# Substitutions in an antibody Fv against Pcc1

The target is transcription factor Pcc1 from *Chytriomyces confervae*.

Target sequence: MPASIRIEIPFDSQRHAAVAASTLSADKNPKYTTMTFSNESDSNVLLVCIESRDAKLLRTAVTSIMESVQLVSDAIDAFK

Starting Fv, with heavy (HC) and light (LC) chains each numbered sequentially: VH: QVQLVQSGAEVKKPGASVKVSCKASGYTFTDYDMHWVRQAPGQGLEWMGEIYADNGKTNYNEKFKSRVTMTRDTSTSTVYMELSSLRSEDTAVYYCARSESSLGMDLWGQGTTVTVSS VL: DIQMTQSPSSLSASVGDRVTITCRASQGIYDFLAWYQQKPGKAPKLLIYSASTLQTGVPSRFSGSGSGTDFTFTISSLQPEDIATYYCQQNLYLPETFGQGTKLEIK

A model of the two together, with the target as the first chain:
């Protein structure tokens, strides 16, 4: 009985979304959880797909990802 | 009545394999994951891996991945752990234990002593 | 791998004493922490899961607290039957890992 969530996160540009996707893909996953990060060609939207067989682990993964997205966003902003 | 019963003690020579069984009773076997944990004499607990009782998928500790195989039989509510290429360092008590997802391991078998001596 | 470090490695206490054991994770594990009791010659027994939730049938003198990296296990009033080795365990990341154990003896 896996659960899944799809999160769409807009960035200022396709380049910024691609950097975010690459950066976040390096993070470790909680057990029972898979995460994919992508952006469509020509898109400034980061797509995050998370699937887990454990609802508590899914919520934990979402919390962790949102914290990481904030850090990446802050880093992007600092470099003008 | 809710219990995990493991197969009996084994004495093996280096290079051999051992297969330990763990039979579940008193609960719905496919609702839980089954773990294998070992304990060498006088040492702590070491997680070897797990198998999902519902679909048979496994996650192995990389330390054992080349030598361990876990399987299950839903018709007999039994999990098996096979460890190959045994060494003296594999002398330990081997436990099966169930967990409900990300909760703790709330039911343990009695343990199976495996002795590897040259 | 997540290292779980227990402190102390052993201790002696008197019946009725308050006993505290700590467990530190090498990185954040939120509340994915369990405590087990193991008596000589027996399988471990789950006492606490999710850092602070008492397993059914476990006496209320046992408790746990903490989140993130620092966790505490407490026996409010030590009883003779509490002689055992106690282990913490994280189950957020694979491989699941145990602390090295804390051996508790009665003076």
């Amino acid at each position: 009985m896996p659960a899944s969530i799809r999160i769409e996160i807009p960035f200022d540009s396709q380049r910024h979304a691609a950097v975010a996707a690459s950066t976040l893909s390096a993070d470790k996953n909680p057990k029972y959880t898979t995460m994919t990060f992508s952006n469509e060609s020509d898109s400034n939207v980061l797509l995050v797909c998370i699937e887990s067989r454990d609802a508590k682990l899914l919520r934990t993964a979402v919390t962790s990802i949102m914290e990481s997205v904030q850090l990446v966003s802050d880093a992007i902003d600092a470099f003008k | 009545q809710v219990q995990l019963v493991q197969s009996g003690a084994e004495v093996k020579k280096p290079g051999a394999s051992v297969k330990v069984s763990c039979k579940a009773s008193g609960y719905t076997f496919t609702d839980y994951d089954m773990h294998w944990v070992r304990q060498a004499p006088g040492q702590g607990l070491e997680w070897m891996g797990e198998i999902y009782a519902d679909n048979g998928k496994t996650n192995y500790n990389e330390k054992f991945k080349s030598r361990v195989t876990m399987t299950r039989d839903t018709s007999t509510s039994t999990v098996y752990m096979e460890l190959s290429s045994l060494r003296s360092e594999d002398t330990a008590v081997y436990y099966c234990a169930r967990s409900e997802s990300s909760l703790g391991m709330d039911l343990w078998g009695q343990g199976t002593t495996v002795t590897v001596s040259s | 791998d997540i290292q779980m470090t227990q402190s102390p490695s052993s201790l002696s206490a008197s019946v009725g004493d308050r006993v505290t054991i700590t467990c530190r994770a090498s990185q954040g594990i939120y509340d994915f922490l369990a405590w087990y009791q193991q008596k000589p010659g027996k399988a471990p027994k789950l006492l606490i899961y999710s850092a602070s939730t008492l397993q059914t049938g476990v006496p209320s003198r046992f408790s746990g607290s903490g989140s993130g990296t620092d966790f505490t296990f407490t026996i409010s009033s030590l009883q003779p039957e509490d002689i055992a080795t106690y282990y913490c365990q994280q189950n957020l990341y694979l491989p699941e890992t145990f602390g090295q154990g804390t051996k508790l003896e009665i003076k």

All structures and binding effects described here come from computation, and none has been measured.

1. What does HC S102G do to the starting design, our first template? Predicted affinity is lower. In CDR-H3, Ser102 hydrogen-bonds to the target's Asp54 through both side chain and backbone, and touches its Leu57. Glycine only grazes target Tyr32, and neighboring HC Ser101 also loses its bond to Asp54. The serine probably helps position this loop, and it stays.

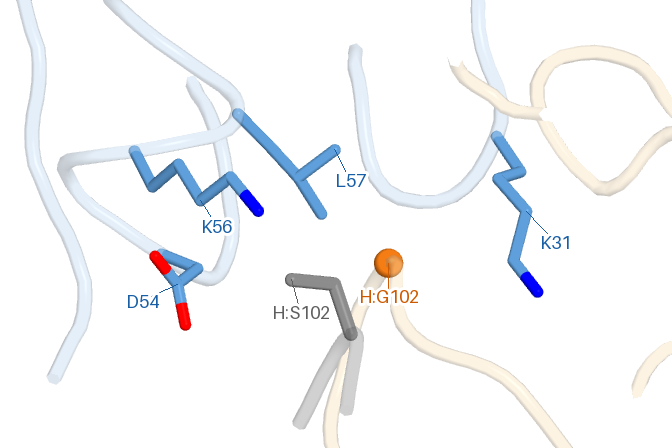
HC S102G with target Lys31, Asp54, Lys56 and Leu57, showing the old side chain in gray, the new in orange and target residues in blue. Throughout, dashed lines are the polar contacts of just the one model drawn; the text goes by what most predictions agree on, which may be fewer bonds.

2. How does LC F32Y fare in CDR-L1? It gives a better predicted binder and becomes the template. Phenylalanine lies against the target's helical Lys56, Leu57 and Thr60. Tyrosine keeps that packing and adds hydrogen bonds to Thr60 and the Lys56 backbone, so its hydroxyl appears well matched to the polar groups beside the ring.

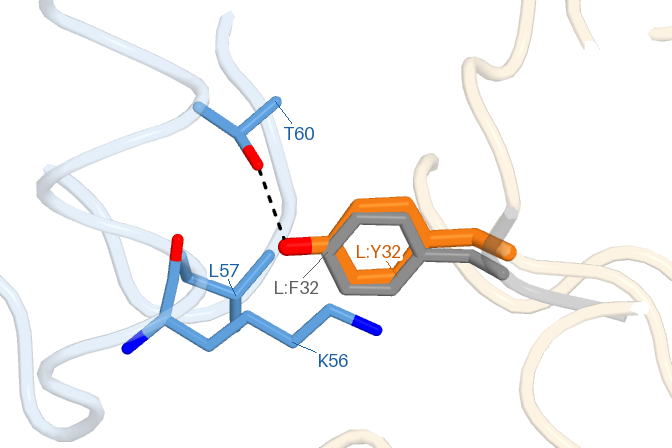
LC F32Y with target Lys56, Leu57 and Thr60.

3. What follows from LC Y30K, in the same loop? The variant is predicted to bind more weakly. In the template, Tyr30 rests on the target's Thr60 and hydrogen-bonds to its Glu67. Lysine still touches Thr60 but bonds to target Ser64 instead, forming no salt bridge with Glu67. A flexible chain seems a poor exchange for the ring, and Tyr30 remains.

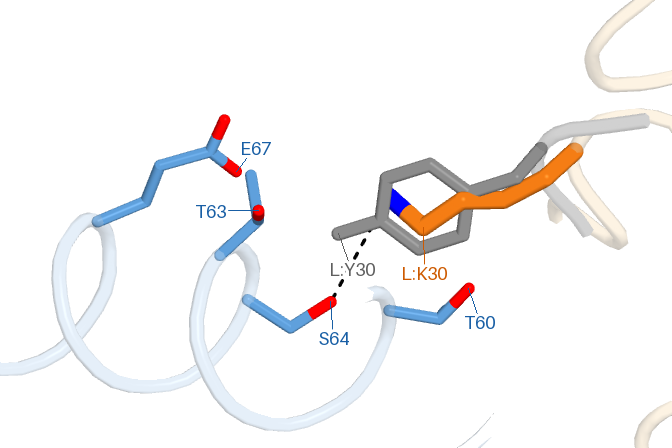
LC Y30K with target Thr60, Thr63, Ser64 and Glu67.

4. What is the effect of HC S102L? It is computed to be unfavorable and is dropped. Leucine contacts the target's Lys31, Tyr32 and Leu57 but gives up serine's hydrogen bonds to its Asp54. HC Glu50 also leaves target Tyr32 to pair with Lys31. The added nonpolar contact apparently cannot repay the disturbed polar network.

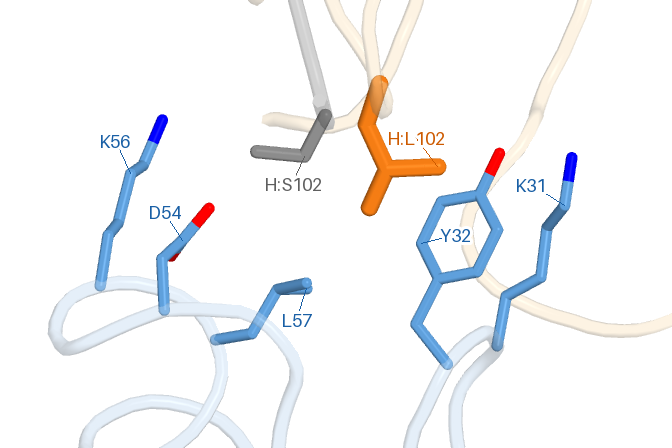
HC S102L with target Lys31, Tyr32, Asp54, Lys56 and Leu57.

5. Does LC L94I, in CDR-L3, matter? The variant is expected to be a weaker binder, so leucine stays. Both isomers touch the target's Lys31. Isoleucine adds a backbone hydrogen bond to target Lys28, and HC Glu50 pairs with Lys31, but LC Asn91 loses its backbone bond to Lys31. Branching closer to the backbone may shift the loop.

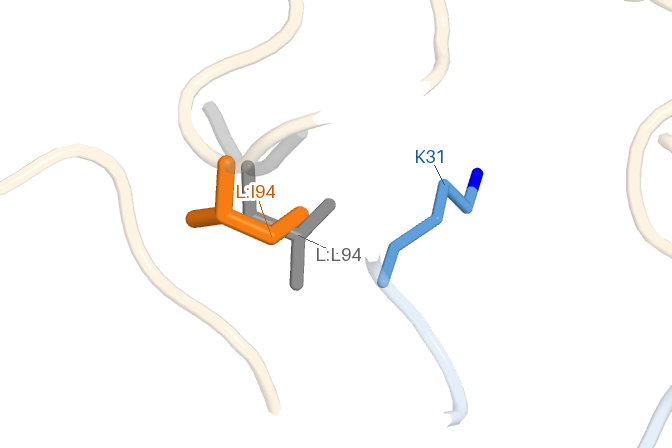
LC L94I with target Lys31.

6. What happens with HC D33Q in CDR-H1? Predicted affinity is about the same, and the template is unchanged. Aspartate hydrogen-bonds to the target's Tyr32 and forms a salt bridge with its Arg53. Glutamine gives up the bridge but keeps the hydrogen bond and leans against Tyr32, suggesting that the charge is dispensable.

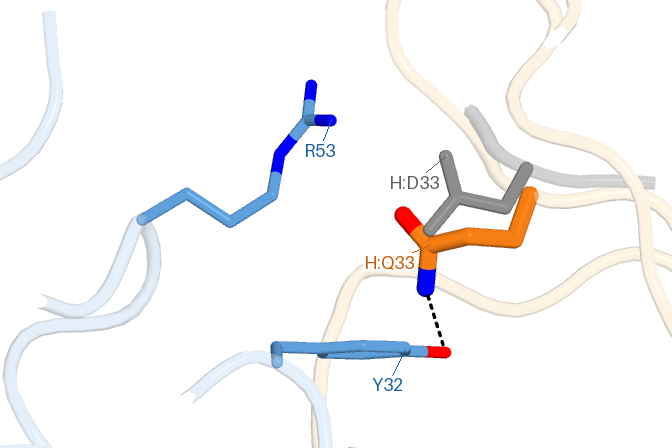
HC D33Q with target Tyr32 and Arg53.

7. How does HC S102R compare with the template? It is a much poorer predicted binder and is discarded. Arginine replaces serine's hydrogen bonds to the target's Asp54 with a salt bridge, and contacts its Tyr32 and Leu57. These contacts do not explain so large a loss, though together with glycine and leucine the result suggests that the site suits a small polar side chain.

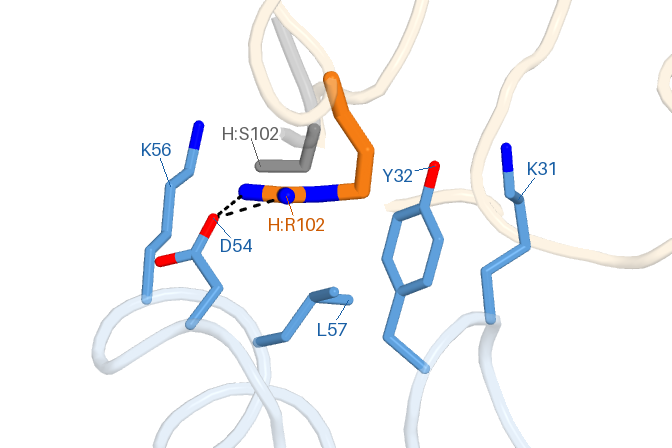
HC S102R with target Lys31, Tyr32, Asp54, Lys56 and Leu57.

8. What comes of LC L92S in CDR-L3? Predicted affinity is far lower, and leucine is retained. Leu92 sits against the target's Pro30 and makes a backbone-to-backbone hydrogen bond with its Lys31. The serine variant cannot be placed reliably on the target, so its contacts are unknown. Nonpolar bulk against the proline may be needed to seat the loop.

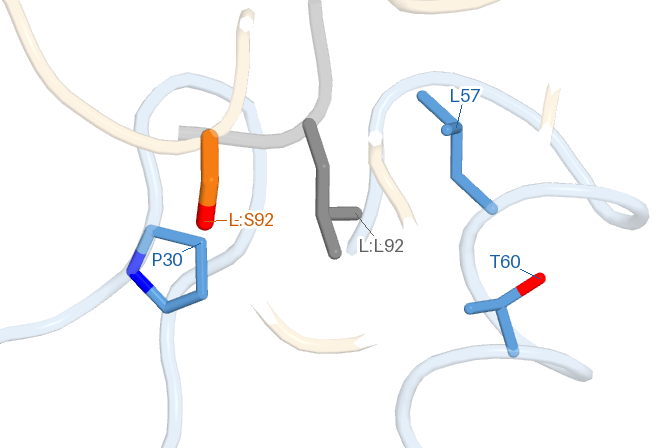
LC L92S with target Pro30, Leu57 and Thr60.

9. Where does LC Y32N leave the design? It is predicted to bind more weakly, and tyrosine stays. Asparagine hydrogen-bonds to the target's Lys56 but loses the ring's packing along Lys56, Leu57 and Thr60, as well as the bond to Thr60. LC Ser50 also releases Lys56. Polarity alone seems insufficient here.

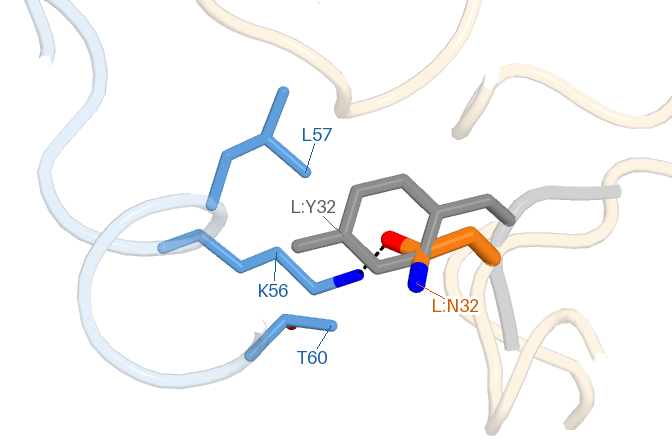
LC Y32N with target Lys56, Leu57 and Thr60.

10. What about LC Y32L? This is computed to be strongly unfavorable and is not adopted. Leucine still touches the target's Lys56 and Leu57, but loses Thr60 and tyrosine's hydrogen bonds. Of the residues tried here, only tyrosine combines a broad ring with a hydrogen-bonding tip, which probably explains its advantage.

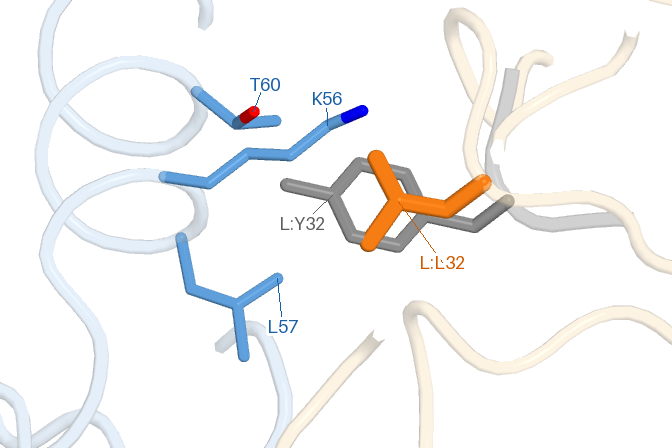
LC Y32L with target Lys56, Leu57 and Thr60.

11. How does the design respond to LC Y93Q in CDR-L3? Predicted affinity is lower, so Tyr93 stays. Its ring spans the target's loop residues Lys28, Asn29 and Pro30, whereas glutamine reaches only Lys28. A new backbone bond from LC Leu94 to Lys28 apparently does not make up for the lost surface.

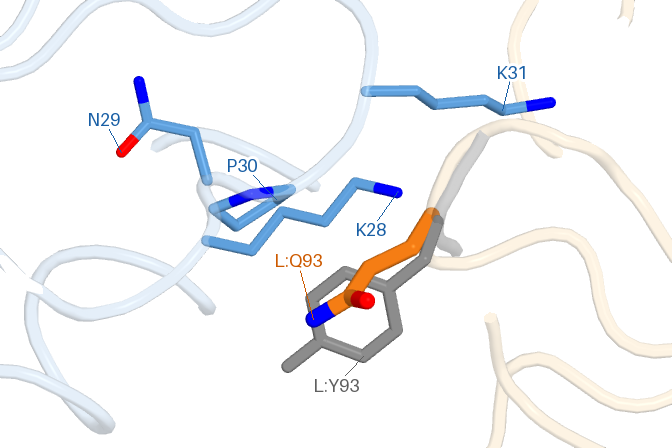
LC Y93Q with target Lys28, Asn29, Pro30 and Lys31.

12. What does LC Y30L bring? The variant is expected to be a much weaker binder and is set aside. Leucine keeps contact with the target's Thr60 but cannot hydrogen-bond to its Glu67, and LC Tyr32 loses its bond to the backbone of target Lys56. Lysine's milder penalty suggests that a polar tip matters along this helix.

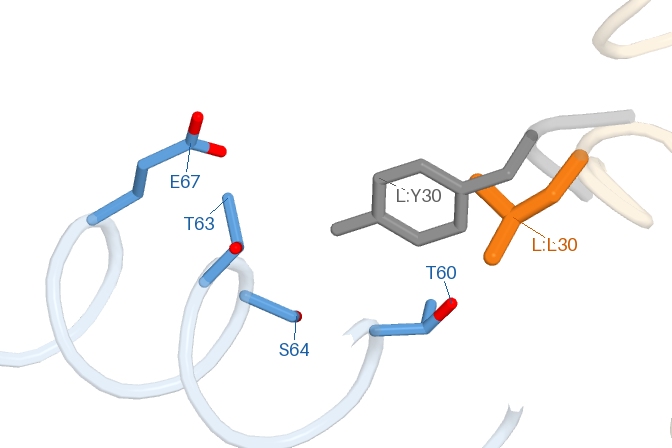
LC Y30L with target Thr60, Thr63, Ser64 and Glu67.

13. How does LC L92Y perform? It yields a poorer predicted binder, and Leu92 remains. Tyrosine preserves the contacts with the target's Pro30 and Lys31 and extends to its Leu57 and Thr60. However, HC Ser102 loses touch with Leu57, and LC Asn91 loses its backbone bond to Lys31. The larger ring may displace its neighbors.

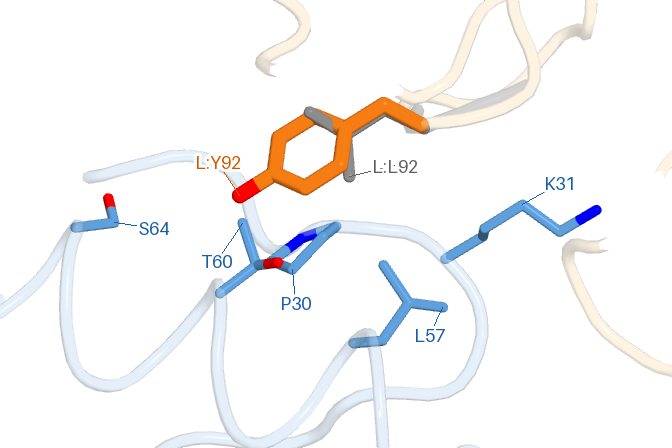
LC L92Y with target Pro30, Lys31, Leu57, Thr60 and Ser64.

14. What results from LC N91D in CDR-L3? The variant is predicted to bind more tightly and becomes the template. Both residues make a backbone hydrogen bond to the target's Lys31. LC Leu92 now reaches target Thr60, while HC Asp33 and Ser102 lose some contacts. These changes do not clearly explain the gain. Negative charge near Lys31 may help, although Asp91 forms no salt bridge.

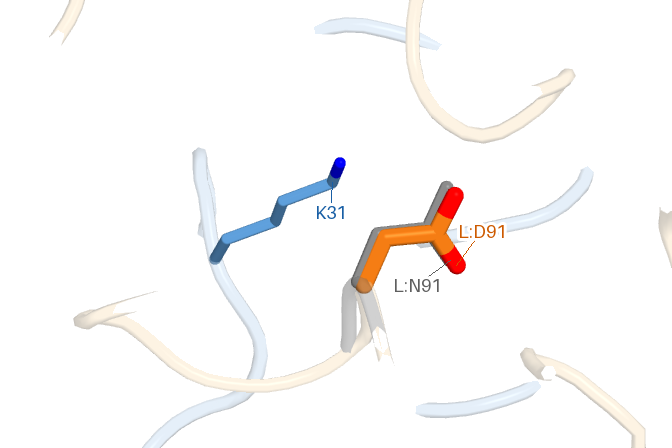
LC N91D with target Lys31.

15. What does HC D33N do on this template? Predicted affinity is essentially unchanged, and aspartate is kept. Asparagine trades the salt bridge with the target's Arg53 for a hydrogen bond to its Tyr32, while HC Asp54 pairs with Arg53 and may compensate. As with glutamine, a neutral amide is tolerated.

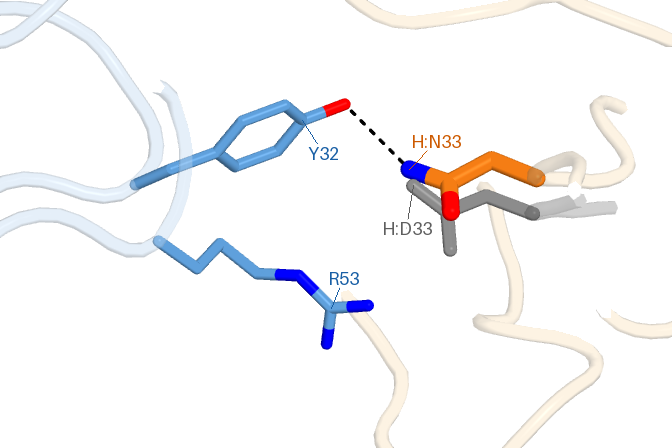
HC D33N with target Tyr32 and Arg53.

16. How does LC L94I fare with LC Asp91 present? It is again computed to be unfavorable and is dropped. Isoleucine keeps leucine's contact with the target's Lys31 and adds the backbone bond to its Lys28, but LC Leu92 loses target Thr60. The Asp91 backbone bond survives, so losing that position's bond cannot explain both isoleucine results. A subtler mismatch of shape may be responsible.

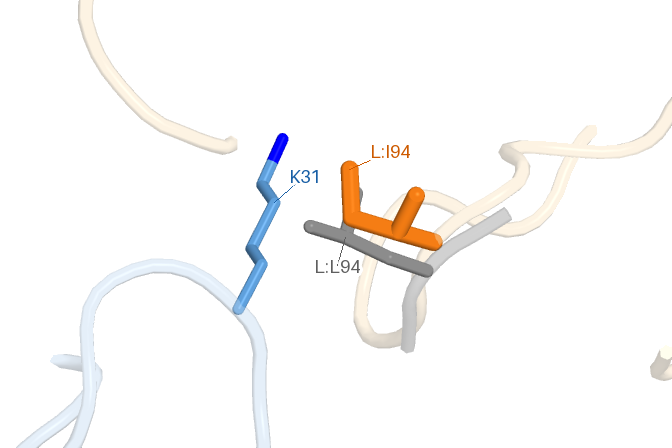
LC L94I with target Lys31, in the design carrying LC Asp91.

17. What is the effect of HC Y52F in CDR-H2? Predicted affinity is higher, and this becomes the template. Either ring lies against the target's Tyr32 and Arg53, so the contacts leave the gain unexplained. The hydroxyl has no hydrogen-bond partner on the target, and removing it may lower the cost of shedding water.

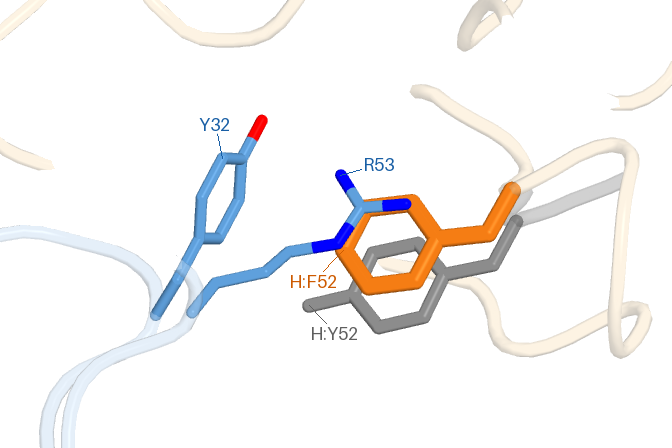
HC Y52F with target Tyr32 and Arg53.

The best design carries LC F32Y, LC N91D and HC Y52F. It has a confidently modelled interface and is predicted to bind far more tightly than the starting design.

Final sequence: VH: QVQLVQSGAEVKKPGASVKVSCKASGYTFTDYDMHWVRQAPGQGLEWMGEIFADNGKTNYNEKFKSRVTMTRDTSTSTVYMELSSLRSEDTAVYYCARSESSLGMDLWGQGTTVTVSS VL: DIQMTQSPSSLSASVGDRVTITCRASQGIYDYLAWYQQKPGKAPKLLIYSASTLQTGVPSRFSGSGSGTDFTFTISSLQPEDIATYYCQQDLYLPETFGQGTKLEIK

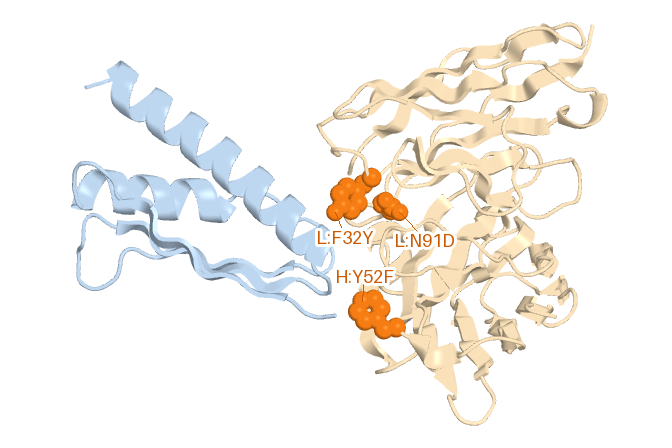
The final complex, with the target in pale blue, the binder in pale orange and side chains that differ from the start as orange spheres.

Along the target's helical face from Lys56 to Glu67, the predictions favor tyrosines at LC 30 and 32, which combine ring packing with hydrogen bonds. LC Asp31 and Ser50 also engage target Lys56, though neither is varied. Against the target's Lys28–Lys31 loop, the preferred residues are aspartate at LC 91, leucines at LC 92 and 94, and tyrosine at LC 93, with the untested LC Glu96 pairing with Lys31.

Beside the target's Tyr32 and Arg53, the predictions favor phenylalanine at HC 52 and accept an acid or an amide at HC 33. Near its Asp54, serine is preferred at HC 102, although in the final model the direct bond comes from HC Ser101. The computed results argue against replacing the contacting LC tyrosines with non-aromatic residues, putting serine or tyrosine at LC 92 or isoleucine at LC 94, and using glycine or a bulky residue at HC 102.